The binder covers an exposed strand edge, the helix beside it and the adjoining loops on its target, an Asp23/Gls24 family envelope stress response protein from Veillonellaceae.

Target sequence: MDRNNERFSYVVRSAAVADVVQAAVKTVSYVALCDTRRVRVRQRENEAVVTIRIAVQEGKSVRTAALQVQQAAVRALQSLPTATRWTVQVNVEDLFPEAAG

Starting minibinder, 83 residues: SMSEKEIKERAEKLRKRLIEVFDPLGLEFQGSSIDEEGNEVYYFYDAERDIRFKVVLKDGRLEVEMNDPKNGINARIRFPDLS

Here is the predicted structure of the unmutated complex.
Amino acid sequence: MDRNNERFSYVVRSAAVADVVQAAVKTVSYVALCDTRRVRVRQRENEAVVTIRIAVQEGKSVRTAALQVQQAAVRALQSLPTATRWTVQVNVEDLFPEAAG
Amino acid sequence: SMSEKEIKERAEKLRKRLIEVFDPLGLEFQGSSIDEEGNEVYYFYDAERDIRFKVVLKDGRLEVEMNDPKNGINARIRFPDLS
């Protein structure tokens, strides 16, 4: 009973973490993942660091957009059935143009 | 090759241009240094938000790095040549 519960709670694979984060990032306006594989998960015992690489639309606040991504990802990760302490880092590595020219 | 005076004049011109760009954004110039590769690095600070900016001219392109450690946010953007 308890062992099954704990095992289920502790087994969150990196691919599932990346999927959760990608879905969260898609809810944020004016950002794009540089690549769908640009979510990195580094996990040790009860801690994990998730690094998200994004681009922000030109003309928008880079910090505000990145903060919204960080907050959305943290909320999504905290909904997972695990005791993991999540640290989310957002790296803005590029800009992309506005649709109108 | 450029004289020592000419090198200092170009650095001062770059510093002034960076201040002109960042001052309206509320960013305070904090100083400069030379990095491991010999590039001149300029530091700016957003006192309102406690955010640090680092600006480097590298390979003819401006690179701006922003660090907001309280929120776990970093940005590094390479811009087109400013010349």

The binder's fifth strand pairs with the target backbone at V90 and V92, while nearby side chains meet the target helix around R63. All structures and outcomes here are computed, with no binding measurements behind them. Mutations are always in the binder, and each mutant is compared with the current lead, initially the starting design.

Is D68Q+I73L+I77W worth pursuing for binding? D68 forms a salt bridge with target R63, I73 rests on target A66 and L67, and I77 lies along target V92 to L95.

Result: No, it is predicted to bind worse, and no reliable pose emerges. Losing the negative charge or crowding the strand with tryptophan could be responsible.

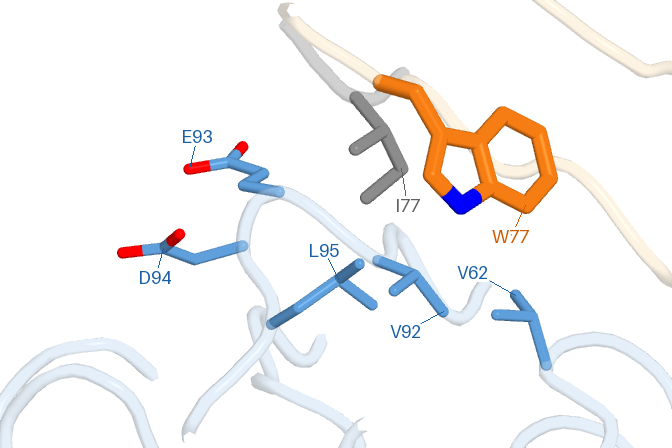
I77W overlaid on the earlier pose near target V62, V92 and L95, with the old side chain gray, the new one orange and target residues blue. The close-ups each come from a single predicted structure, whose polar contacts are dashed; the text counts only contacts that most of the models share.

Is N71R+G72W+N74R harmful or helpful? N71 touches target L67, G72 and N74 pair with the target backbone, and N74 also hydrogen-bonds to target N91.

Result: Very helpful, according to the prediction, and this becomes the current lead. R71 adds a backbone hydrogen bond with target Q70, W72 covers target T87 and Q89, R74 leans against target N91, and binder F22 now meets target V62. Tryptophan plausibly buries surface that glycine leaves open, although its contribution is not isolated.

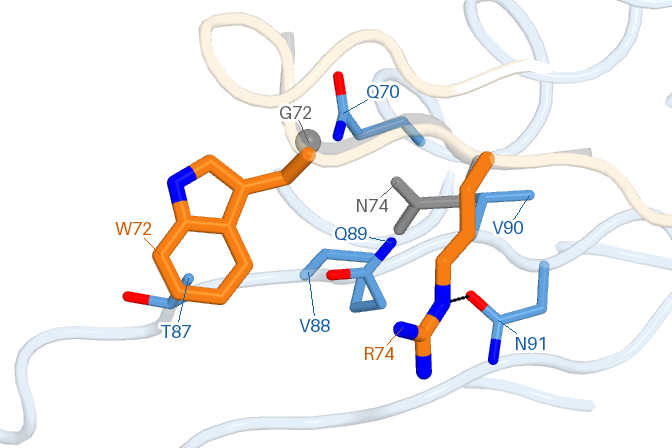
G72W and N74R beside target T87, Q89 and N91.

What does R71L+R74G+I77N do to binding? R71 contacts target L67 and Q70, R74 pairs with the target strand, and I77 touches target L95.

Result: It severely impairs predicted binding, leaving the binder's placement uncertain. Flexible glycine may loosen the pairing strand, and asparagine puts a polar group at a hydrophobic contact.

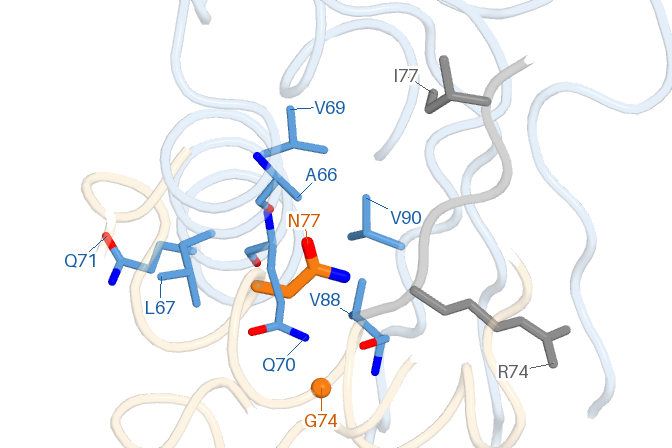
I77N and R74G overlaid on the earlier pose, with target L67, Q70 and V90.

Is D23L+R74L+I77A worth pursuing? D23 grazes target S61, R74 hydrogen-bonds to target N91, and I77 meets target L95.

Result: No, it is expected to bind far worse, and no dependable structure results. Leucine cannot form side-chain hydrogen bonds, and alanine may be too short to reach target L95.

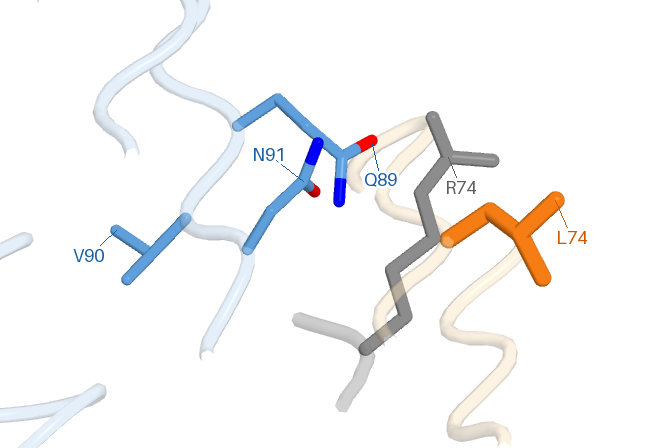
R74L overlaid on the earlier pose beside target Q89, V90 and N91.

Is N39F+W72N+I77V harmful or helpful? N39 has no stable target contact, W72 covers target T87 and Q89, and I77 touches target L95.

Result: Very harmful, as modelled. F39 stays unengaged and V77 keeps target L95, but N72 loses target T87. Binder F22 also leaves target V62, and binder R74 loses its hydrogen bond to target N91. The missing tryptophan ring is a likely contributor.

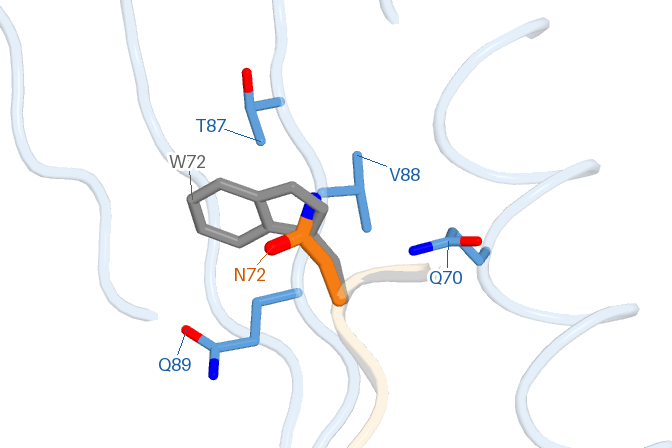
W72N near target Q70, T87 and Q89.

How does D68E+R74N+I77V affect binding? D68 pairs with the charge of target R63, R74 lies against target N91, and I77 contacts target L95.

Result: It enhances predicted binding and becomes the current lead, retaining R71 and W72. E68 keeps the salt bridge and also nestles against target R63, probably thanks to its extra methylene. The restored N74 holds the hydrogen bonds, and V77 touches target V92, D94 and L95. Any of these mutations may contribute.

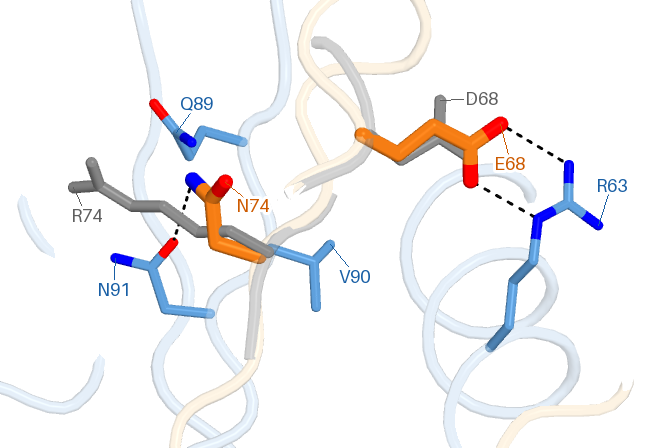
R74N and D68E with target R63, Q89 and N91.

Is R49L+I51V+I73R worth pursuing? R49 lies against target R63 despite their like charges, I51 skims the same residue, and I73 sits on target A66 and L67.

Result: No, computed binding is far worse, with no trustworthy pose. Forcing a charged arginine onto the hydrophobic helix patch may outweigh any relief of repulsion at position 49.

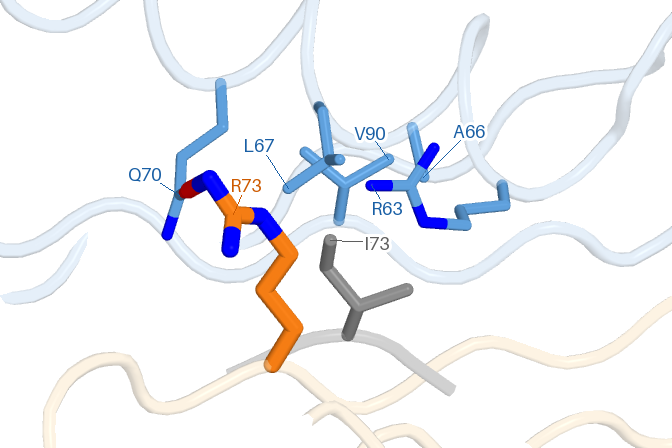
I73R among target R63, A66, L67 and V90.

Is F53M+E68D+W72G harmful or helpful? F53 makes no lasting target contact, E68 engages target R63, and W72 spans target T87 and Q89.

Result: Strongly harmful, the prediction suggests. The salt bridge and the backbone bond to target V90 survive, but side-chain packing at 68 and 72 disappears, and binder V21 and F22 release target V62. New contacts, including binder I51 and M66 with target R63, apparently cannot compensate.

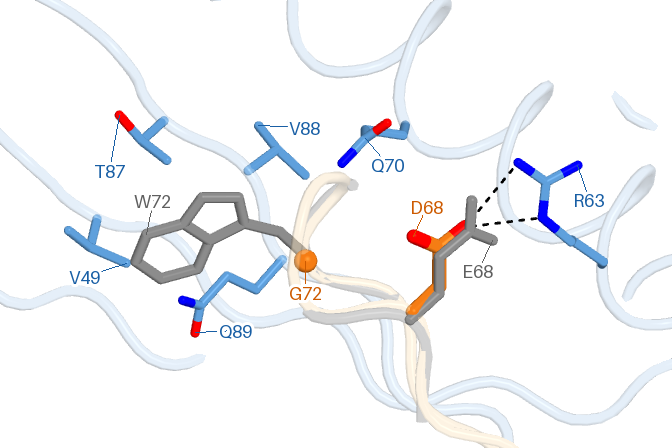
W72G and E68D with target R63, T87 and Q89.

What does F22E+R49Y+W72N do to binding? F22 contacts target S61 and V62, R49 flanks target R63, and W72 covers target T87 and Q89.

Result: It impairs modelled binding. E22 touches only target S61, Y49 hardly reaches target R63, and N72 loses target T87. Reduced aromatic packing at 22 and 72 is a plausible cause, though the contacts do not clearly explain why the drop is milder than in the earlier W72N mutant.

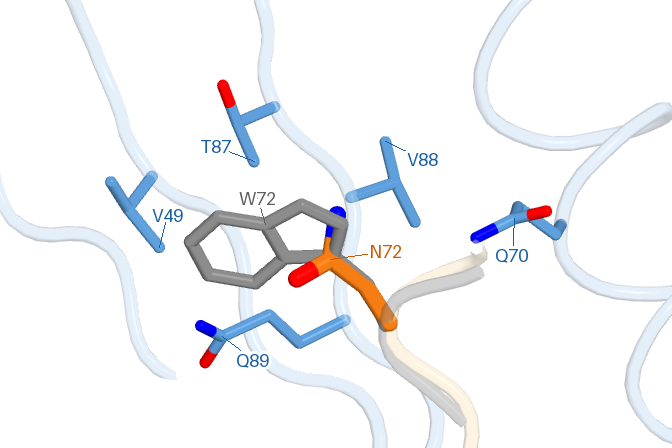
W72N beside target V49, T87 and Q89.

Is R71F+A75T+R78E worth pursuing? R71 has a backbone hydrogen bond with target Q70, A75 sits on target V92, and R78 brushes target E93 and L95.

Result: No, it is predicted to bind much worse and cannot be placed reliably. Threonine may crowd the contact with target V92, while glutamate may repel target E93.

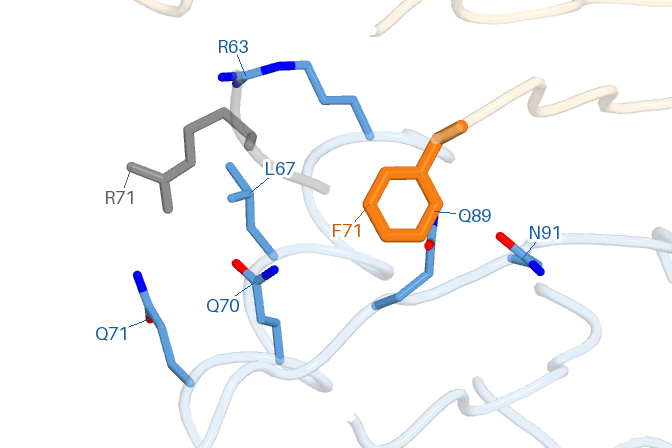
R71F overlaid on the earlier pose near target R63, L67 and Q70.

Is F22A+D23Y+I73Q harmful or helpful? F22 rests on target V62, D23 skims target S61 and T64, and I73 covers target A66 and L67.

Result: Very harmful in the calculation, which yields no convincing pose. Shrinking F22 and making position 73 polar probably weaken two hydrophobic contacts at once.

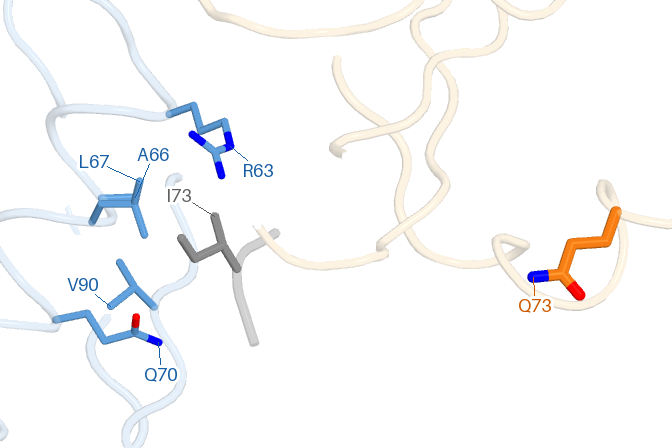
I73Q overlaid on the earlier pose beside target A66, L67 and V90.

How does V21M+R76W+R78A affect binding? V21 and R76 form backbone hydrogen bonds with target V62 and V92, respectively, and R78 lightly touches target E93 and L95.

Result: It greatly impairs predicted binding. W76 keeps its backbone bond and gains contact with target N91, but M21 and A78 disengage, and binder E68 loses its packing against target R63. Losses around the rim seem to outweigh the added aromatic contact.

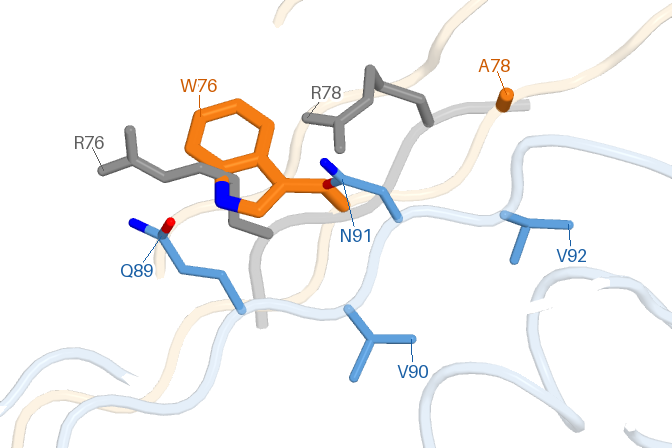
R76W and R78A with target N91 and V92, the old binder overlaid on the new pose.

Is V21K+I73V+N74A worth pursuing? V21 bonds to the backbone of target V62, I73 meets target A66 and L67, and N74 hydrogen-bonds to target N91.

Result: No, expected binding is far weaker and the arrangement is uncertain. Valine may underfill the helix patch, and alanine lacks a polar side chain for target N91.

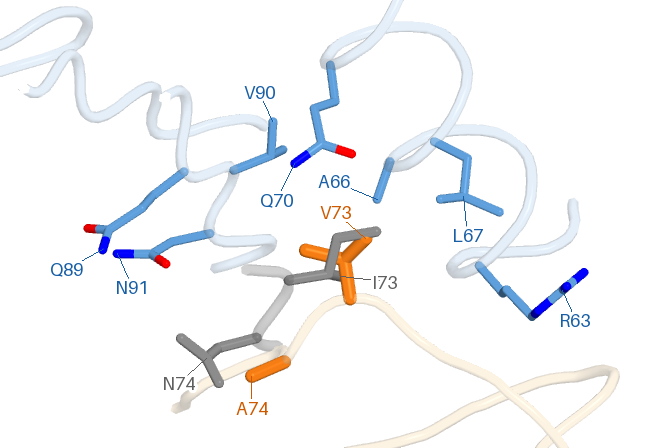
N74A and I73V near target A66, L67 and N91.

Is F22Y+I73Q+V77A harmful or helpful? F22 contacts target V62, I73 target A66 and L67, and V77 target V92, D94 and L95.

Result: Highly harmful, as computed, with no well-defined complex. Each mutation adds polarity or removes nonpolar bulk, which probably erodes hydrophobic packing.

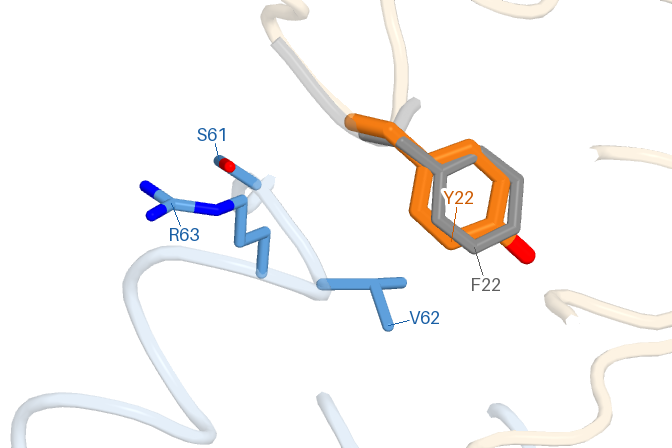
F22Y overlaid on the earlier pose beside target S61, V62 and R63.

What does R49N+W72N+R78K do to binding? R49 adjoins target R63, W72 lies over target T87 and Q89, and R78 grazes target E93 and L95.

Result: It sharply impairs modelled binding. N49 and K78 make only glancing contacts, N72 loses target T87, and binder V21 and F22 let go of target V62. Asparagine again seems too small to replace tryptophan.

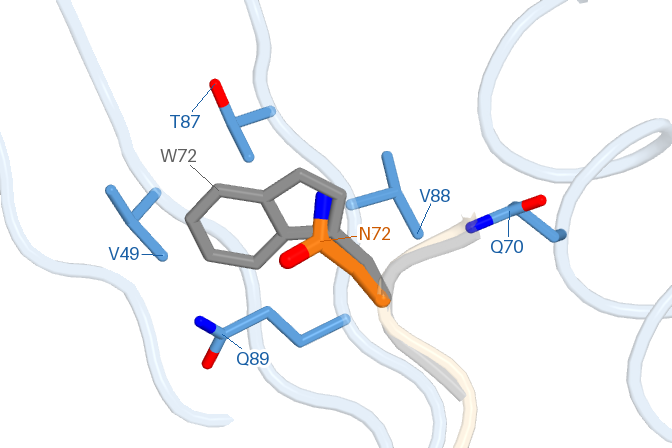
W72N with target T87, V88 and Q89.

Is E68D+W72N+N74R worth pursuing? E68 holds target R63, W72 covers target T87 and Q89, and N74 bonds to target N91.

Result: No, it is predicted to bind far worse, without a credible pose. D68 and R74 both occur in an earlier lead, so suspicion falls mainly on W72N.

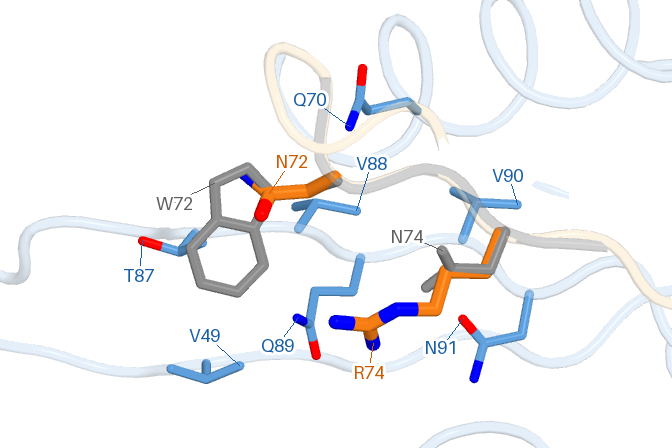
W72N and N74R along target T87, Q89 and N91.

Is F22M+E68Q+F79L harmful or helpful? F22 touches target V62, E68 forms the salt bridge with target R63, and F79 rests on target L95.

Result: Very harmful, by prediction, and the pose is unresolved. Glutamine keeps glutamate's length but not its charge, so the lost salt bridge may matter, as may the two missing aromatic rings.

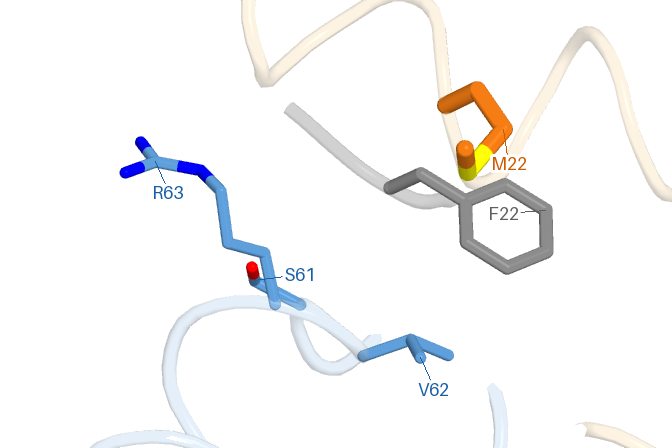
F22M near target S61, V62 and R63.

The best design overall is the D68E+R74N+I77V mutant, which differs from the start by D68E+N71R+G72W+I77V. It is predicted to bind far better than the start, with a confidently modelled interface.

Final sequence: SMSEKEIKERAEKLRKRLIEVFDPLGLEFQGSSIDEEGNEVYYFYDAERDIRFKVVLKDGRLEVEMNEPKRWINARVRFPDLS

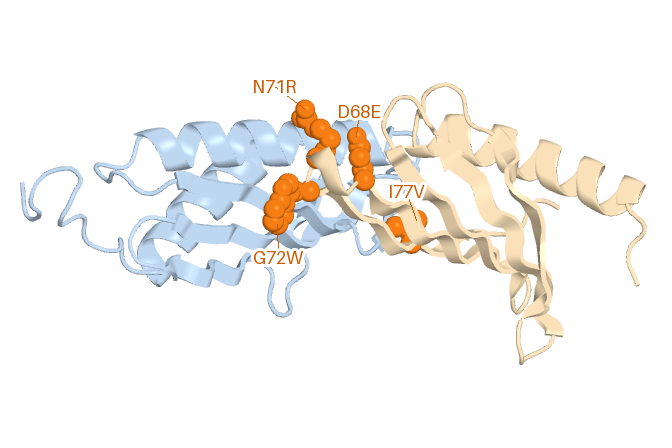
The final complex, with the target pale blue, the binder pale orange and side chains that differ from the start as orange spheres.

For this target, the predictions favor a binder strand whose positions 72, 74 and 76 pair with the backbone of target V90 and V92. Along it, they favor tryptophan at 72 over target T87 and Q89, isoleucine at 73 against target A66 and L67, and a hydrogen-bonding side chain at 74 for target N91. Small A75, branched V77 and aromatic F79 cover target V92 and L95. Beside the strand, the preferred design has glutamate at 68 for target R63, arginine at 71 near target Q70, and V21 and F22 against target V62.

Because the mutations come in groups, these individual preferences are inferences. The predictions argue against shrinking position 72, neutralizing 68, placing polar groups at 22 or 73, stripping the polar side chain from 74, or making 77 very bulky, tiny or polar.